# Shaping a minibinder interface for a biotin/lipoyl-containing protein

The target is a biotin/lipoyl-containing protein from Acetobacteraceae.

Target sequence: PKDGAAAATVPAPPPDGGAGTVAATAPYFGHLCLTHPLRDAPFAPVGTKVAQGDVIALLTLETLQLSVVAPVTGTVTEVLAQPGVLLGYGATIMHIRPD

Starting minibinder: SREEYRRLAREYMEEEGGFSNPEELADYLADLFLQIAKNPEVLEKLAQMSEEKLEKIFRKFEEVIGYDPKISPEERKRLVRVFRRILRRILAAQ

Backbone model:
């Protein structure tokens, strides 16, 4: 694969989420939370417009709450992972269609 | 650096032995530790955790690598030991 050089810097080419979409993937392992704990509302349901860097989910691991951020600016087209599931590093959480 | 984490993973995996696909697993570990090392707040929180909490984290790591049926239960335990060694080395360097 051409992207075997995963750099120490921000991974510029996010994983391919299919034609025209980009996968937002788990940056660590942990239990998926798709809703904001203080607002009891989804971070980024399907149809949401997100900006690169926006928090779109959390992964929880003991006392750690680890932000999952949008890899690109765009619209969420599909949420593939279920809330509460323990995800491994690199697991696809959702697809985003870039602007 | 990713290359440093990969080299360390391969070194510890060779010491353990018994890995059927060590190059793929070394890449997986290297990528994961690169993500951990990029986040100083995560490193600081991990360094402050009790051994009891760290052990729960290691069990969750074992659970997620168990999603891959190509990794035998014995290999999972070996990979957890490698993961634990790398993490302790990174945390000790803090």
């Amino acid at each position: 694969p051409k992207d075997g050089a995963a750099a120490a810097t921000v991974p510029a080419p996010p994983p391919d989420g299919g034609a025209g979409t980009v996968a937002a993937t788990a940056p660590y392992f942990g239990h998926l939370c798709l809703t904001h704990p203080l607002r009891d509302a989804p971070f980024a349901p399907v149809g949401t417009k997100v900006a690169q860097g926006d928090v779109i989910a959390l992964l929880t691991l003991e006392t750690l709450q680890l932000s999952v951020v949008a890899p690109v600016t765009g619209t969420v087209t599909e949420v593939l992972a279920q809330p509460g599931v323990l995800l491994g590093y690199g697991a696809t959480i959702m697809h985003i269609r870039p602007d | 650096s990713r290359e440093e984490y990969r080299r360390l993973a391969r070194e510890y995996m060779e010491e353990e032995g018994g890995f059927s696909n060590p190059e793929e697993l070394a890449d997986y570990l290297a990528d994961l530790f690169l993500q951990i090392a990029k986040n100083p707040e995560v490193l600081e929180k991990l360094a402050q955790m009790s051994e009891e909490k760290l052990e729960k984290i290691f069990r969750k790591f074992e659970e997620v690598i168990g999603y891959d049926p190509k990794i035998s239960p014995e290999e999972r335990k070996r990979l957890v030991r490698v993961f634990r060694r790398i993490l302790r080395r990174i945390l000790a360097a803090q």

None of these binders has been made or assayed; all structures and binding effects are predictions.

## The helices facing target Phe29 and Tyr89

The first mutant combines L32W, N39Q and K45F, and its predicted affinity is far lower than that of its parent, the starting design. Binder Leu32, in helix 2, rests against target Phe29 and Tyr89. Tryptophan also reaches target Tyr28, but the pose shifts: binder Gln35 loses its backbone hydrogen bond to that tyrosine, and binder Leu46 and Met49 leave target Leu64. The bulky indole may displace the binder, although its effect is not isolated.

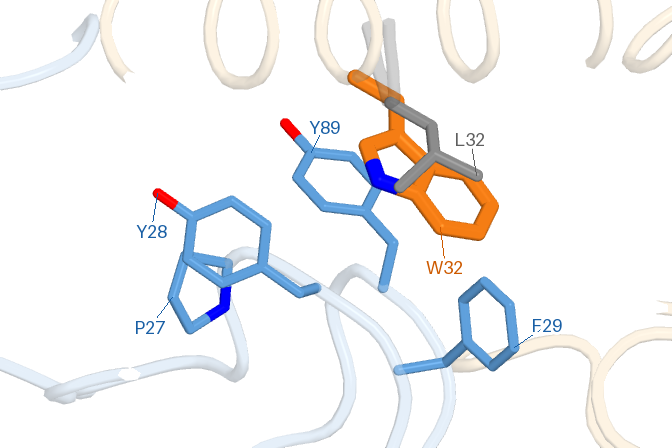
L32W beside target Tyr28, Phe29 and Tyr89, with the old side chain gray, the new one orange and target residues blue. Here and below, any dashes link polar atoms that lie close in one sampled model; the description keeps to bonds found in a majority of the models.

With V64A in helix 4, computed binding goes down sharply. Valine touches target Phe29, Leu86 and Gly88, whereas alanine reaches only Leu86. Binder Tyr67 also loses its hydrogen bond to that leucine's backbone. Valine's branched side chain apparently fills space that a methyl group cannot.

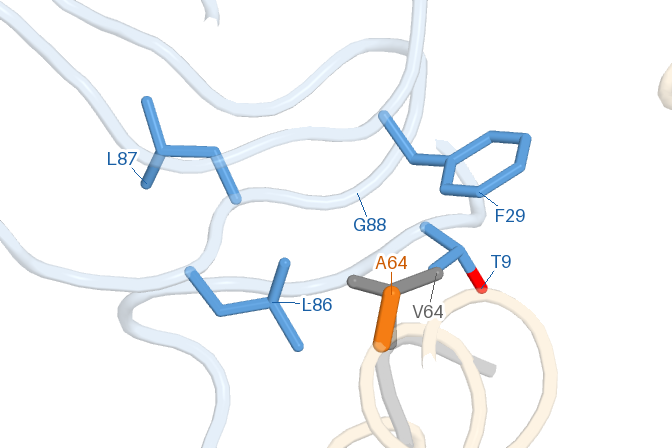
V64A near target Phe29, Leu86 and Gly88, with the parent overlaid on the new pose.

The mutant carrying K38S, I57V and K60I ranks lower. Binder position 38 makes no lasting contact, and Val57 keeps isoleucine's partners. The likeliest cost lies at binder Lys60, whose packing and hydrogen bond with target His31 both disappear with the nonpolar replacement.

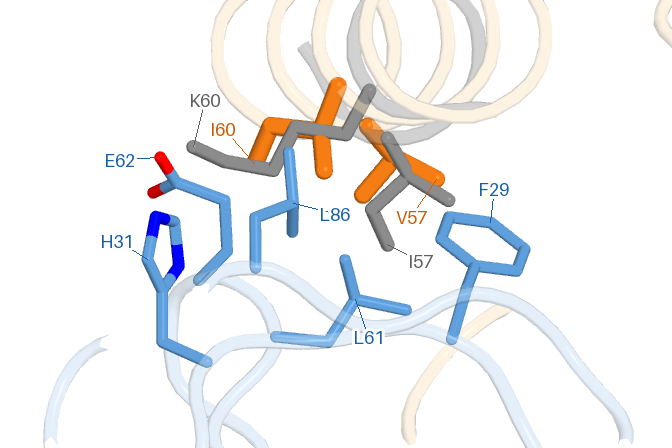
K60I and I57V among target Phe29, His31, Leu61, Glu62 and Leu86.

Together, Y28D, K56E and Y67Q have a strongly negative predicted effect. Binder Tyr28 lies against target Tyr89, a contact that aspartate loses, and binder Glu56 brings a like charge close to target Glu62. Either could be costly. Binder Gln67 preserves the hydrogen bond to the target backbone.

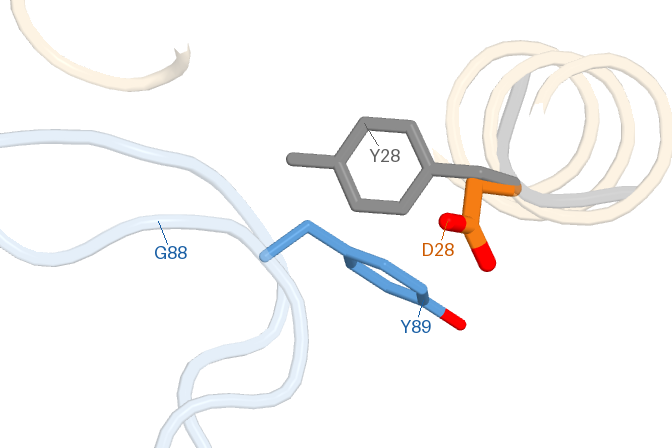
Y28D near target Gly88 and Tyr89.

A mutant with R2A, D31E and L32R is expected to be a weaker binder. Binder position 2 lies outside the interface, but Glu31 loses aspartate's contact with target Tyr89, and Arg32 loses leucine's contact with target Phe29. A charged group probably suits this aromatic surface poorly.

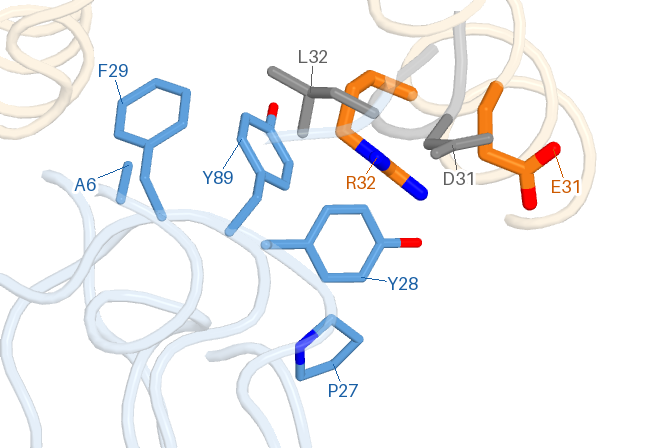
L32R and D31E beside target Phe29 and Tyr89.

E63I leaves predicted affinity about the same. Both side chains lean on target Leu86 from helix 4, so extra hydrophobicity seems to offer little here, even though binder Lys60 gains a salt bridge to target Glu62. The substitution is not kept.

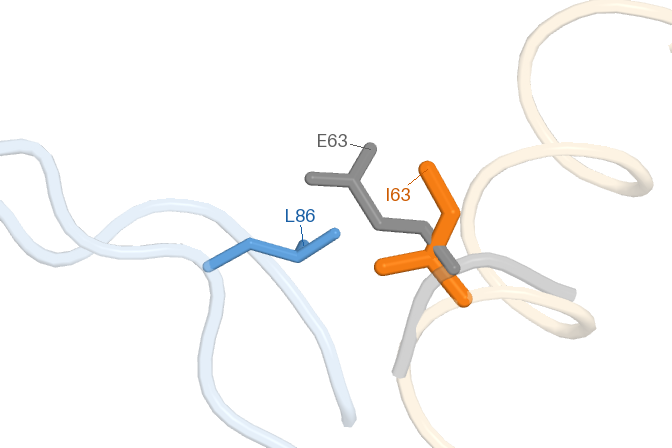
E63I next to target Leu86.

When Y28F, K56I and E63S are combined, computed binding goes down. Binder Phe28 and Ile56 retain their respective partners, target Tyr89 and Glu62, but the short Ser63 only grazes target Leu86. The pose moves and binder Lys60 leaves target Phe29, suggesting looser packing along helix 4.

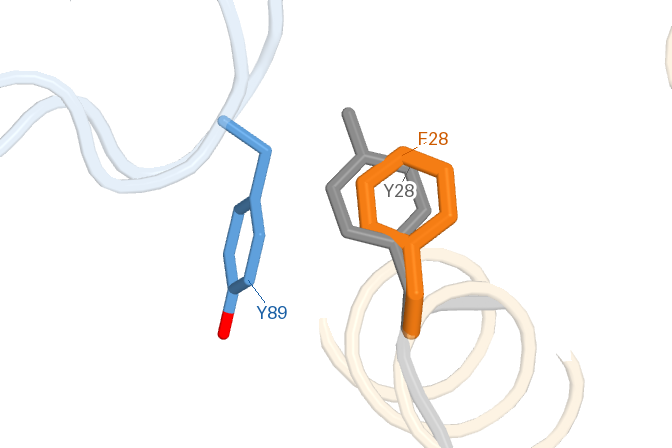
Y28F beside target Tyr89, with the parent overlaid on the new pose.

On its own, L32A lowers predicted affinity. Alanine loses target Phe29 and scarcely reaches Tyr89. Binder Gln35 also loses its backbone hydrogen bond, and binder Val64 parts from target Phe29, so leucine appears to help seat both helices.

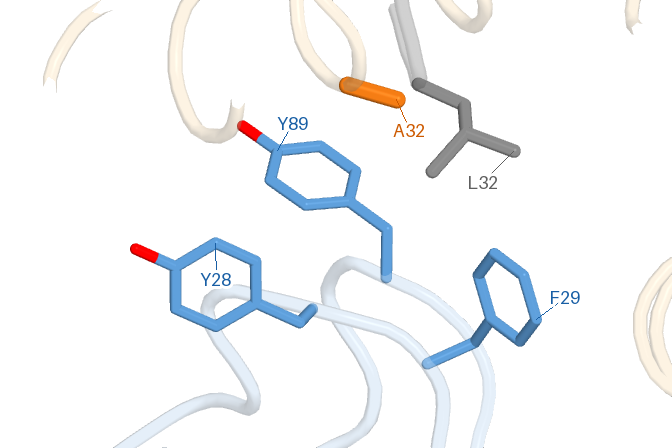
L32A near target Tyr28, Phe29 and Tyr89.

## The target loops around Glu62 and Tyr28

The combination of R2L, Y28I and K53Y ranks far lower. In the parent, binder Tyr28 meets target Tyr89 and binder Lys53 meets target Thr63. The mutant cannot be placed reliably on the target, so there are no new contacts to explain the result.

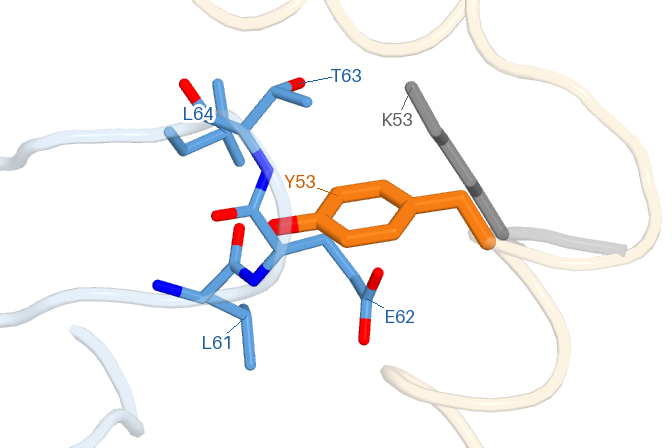
K53Y laid onto the parent's pose, near target Glu62 and Thr63.

With L34H, K53R and D68N, predicted affinity is higher. Binder Arg53, in helix 4, keeps the contact with target Thr63 and adds packing and a salt bridge with target Glu62. This charge pairing is the probable source of the gain, since binder positions 34 and 68 make no lasting contact before or after. The mutant becomes the parent.

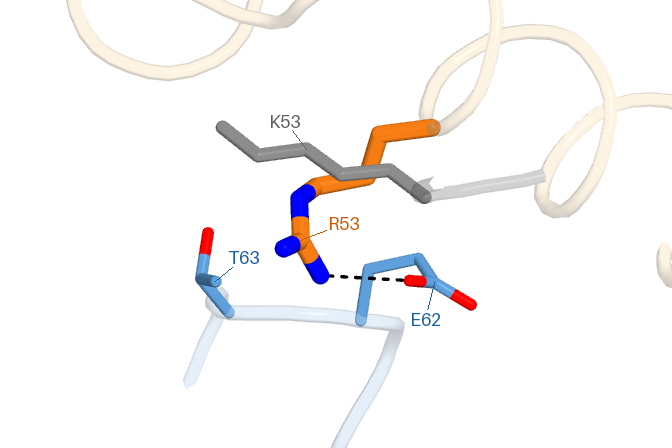
K53R beside target Glu62 and Thr63.

Adding Q35V, I36R and I71Q sends computed binding far down. The parent's Gln35 and Ile36 both engage target Tyr28, while its Ile71 lies off the interface. A β-branched residue and a new charge may disturb this part of helix 2, but no dependable pose is available to check that.

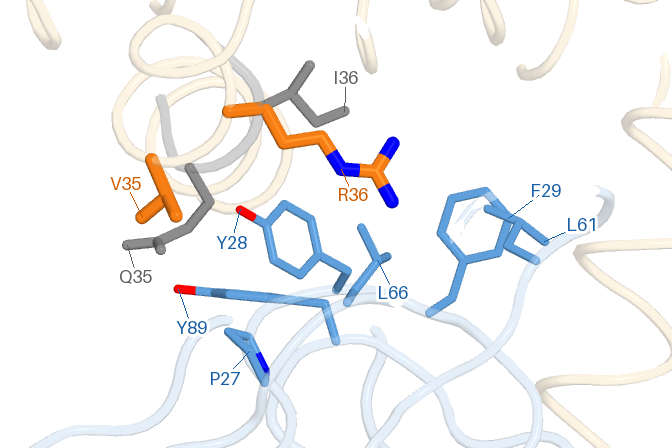
Q35V and I36R laid onto the parent's pose, near target Pro27, Tyr28 and Phe29.

The Y28F, V42I and R53Y mutant is expected to be a much weaker binder. Tyrosine cannot reproduce the salt bridge from binder Arg53 to target Glu62. With the mutant's placement uncertain, however, each substitution's share remains unknown.

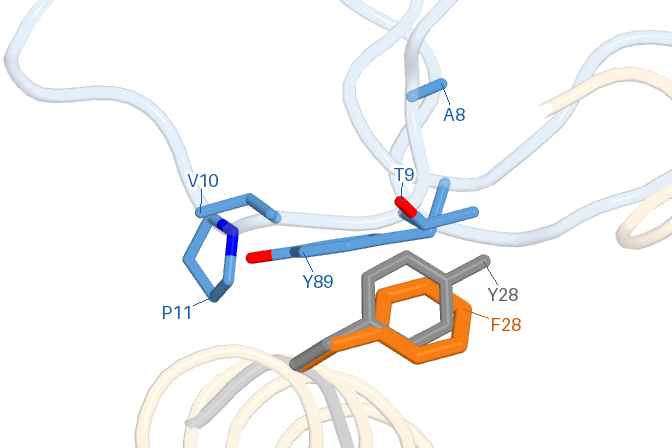
Y28F laid onto the parent's pose, near target Thr9 and Tyr89.

For Y28W, I65V and F83L, the predicted effect is strongly negative. Binder Trp28 keeps target Tyr89 and adds Ala5 and Ala6, and binder Val65 and Ile71 also reach target Ala5. In helix 5, however, Leu83 loses phenylalanine's contact with target Phe29. New peripheral contacts may not compensate for that central aromatic packing.

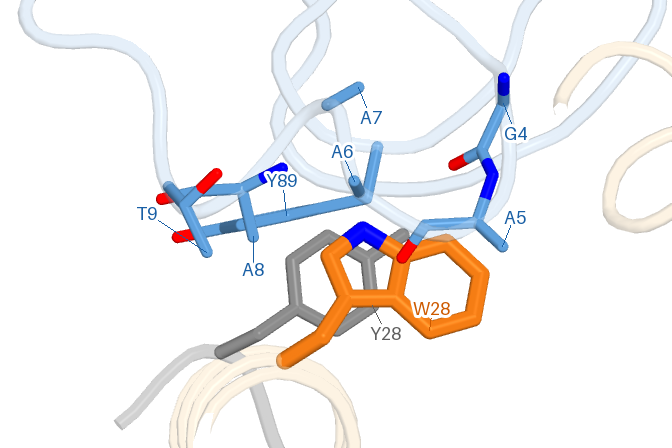
Y28W among target Ala5, Ala6 and Tyr89.

With Q35N alone, computed binding goes up. Asparagine preserves the backbone hydrogen bond to target Tyr28, packs against that residue and adds a hydrogen bond to the backbone of target Pro27. Being one methylene shorter seems to position the amide better against this loop. Asn35 is carried forward.

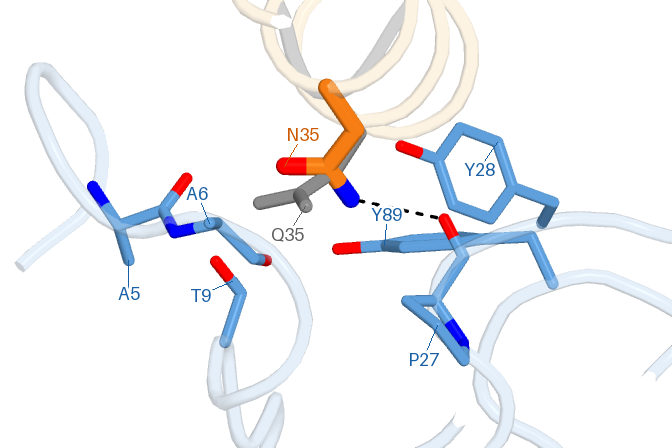
Q35N near target Pro27 and Tyr28, with the parent overlaid on the new pose.

## The target's Leu64–Leu66 strand and neighboring aromatics

The mutant bearing H34Q, V42D and K56E ranks lower. Binder position 34 stays out of contact, while Asp42, in helix 3, puts a charge near target Leu64 and Leu66, and binder Glu56 approaches the like-charged target Glu62. The pose shifts, and these mismatches plausibly outweigh a new salt bridge from binder Lys60 to that glutamate.

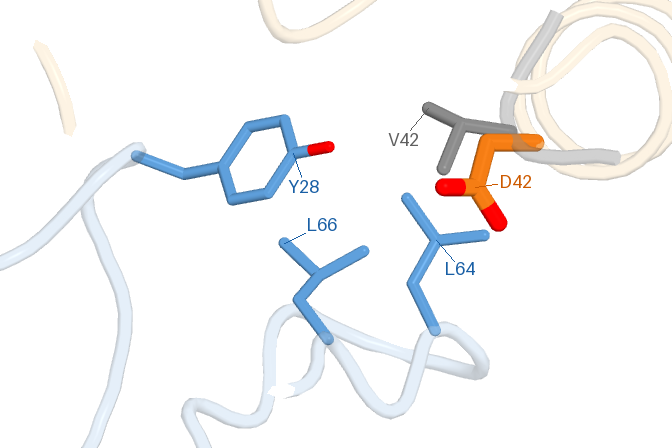
V42D near target Tyr28, Leu64 and Leu66.

After L32T, N35H and F83N, predicted affinity is much lower. The smaller, polar residues at binder positions 32 and 83 both lose target Phe29. Binder His35 touches target Pro27 and Tyr89 but lacks asparagine's hydrogen bonds. Any of these losses could contribute.

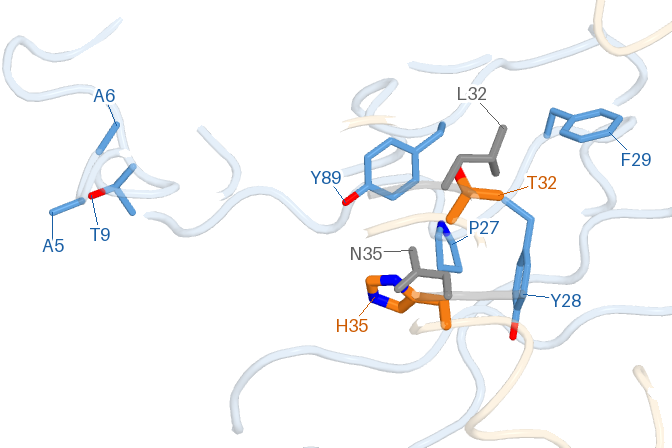
N35H and L32T among target Pro27, Tyr28, Phe29 and Tyr89.

L25F, D31G and V42L give a mutant that is expected to be a stronger binder. Where binder Val42 only brushes target Leu64 and Leu66, the longer leucine settles against both and against target Tyr28. In the shifted pose, that tyrosine also gains packing from binder Leu32 and a hydrogen bond from binder Asn39. Binder Phe25 makes no lasting contact, and Gly31 hardly reaches target Tyr89. Binder Leu46 and Lys60 lose packing with target Leu64 and His31, respectively. Better filling by Leu42 is a plausible but unisolated cause, and all three substitutions pass into the parent.

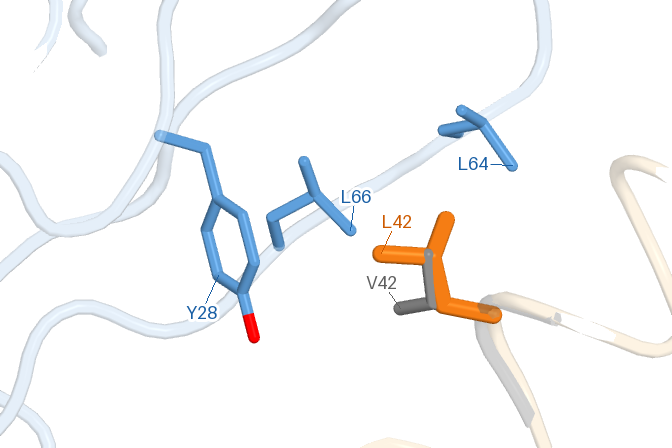
V42L beside target Tyr28, Leu64 and Leu66, with the parent overlaid on the new pose.

With Y28Q, L42Q and L79V, computed binding falls steeply, and the parent is retained. Its Tyr28 contacts target Asp3, Gly4 and Tyr89, its Leu42 covers the target's leucine patch, and its Leu79 lies outside the interface. Polar glutamines may sacrifice this packing, though the mutant has no trustworthy pose.

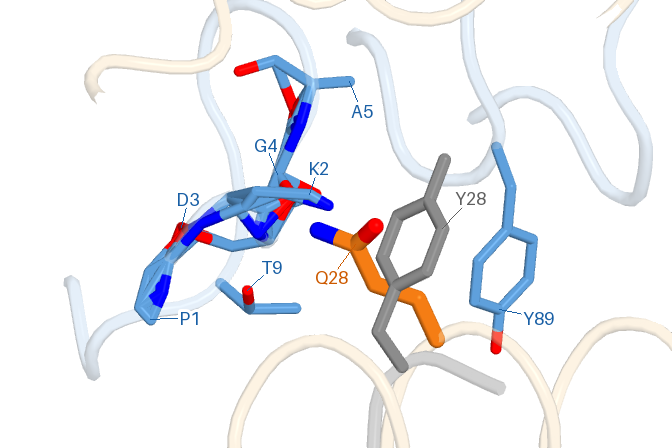
Y28Q laid onto the parent's pose, near target Asp3, Gly4 and Tyr89.

## The whole interface

The best design carries L25F, D31G, L34H, Q35N, V42L, K53R and D68N. Its interface is confidently modelled, and its predicted affinity is far higher than that of the starting design.

Final sequence: SREEYRRLAREYMEEEGGFSNPEEFADYLAGLFHNIAKNPELLEKLAQMSEERLEKIFRKFEEVIGYNPKISPEERKRLVRVFRRILRRILAAQ

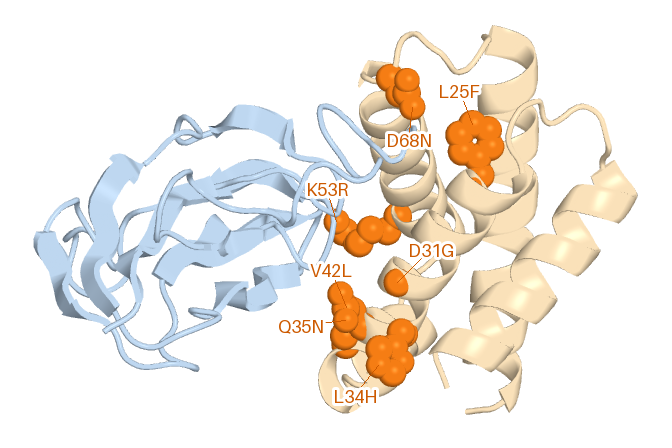
The final complex, with the target pale blue, the binder pale orange and side chains that differ from the start as orange spheres.

The predictions favor a binder that surrounds target Phe29 with well-fitted hydrophobic side chains: Leu32, Ile57, Phe61, Val64 and Phe83. Single substitutions support Leu32 and Val64 directly, as they do the short amide of binder Asn35 against the target's Pro27–Tyr28 loop.

Evidence from combined substitutions is less direct. It favors binder Leu42 on target Leu64 and Leu66, binder Tyr28 against target Tyr89, binder Arg53 paired with target Glu62, and binder Lys60 hydrogen-bonded to target His31.

On the binder, the predictions argue against shrinking positions 32 and 64 and, more tentatively, against bulky or polar residues at 32, acidic residues at 42 or 56, tyrosine at 53, and replacing Tyr28 or Phe83.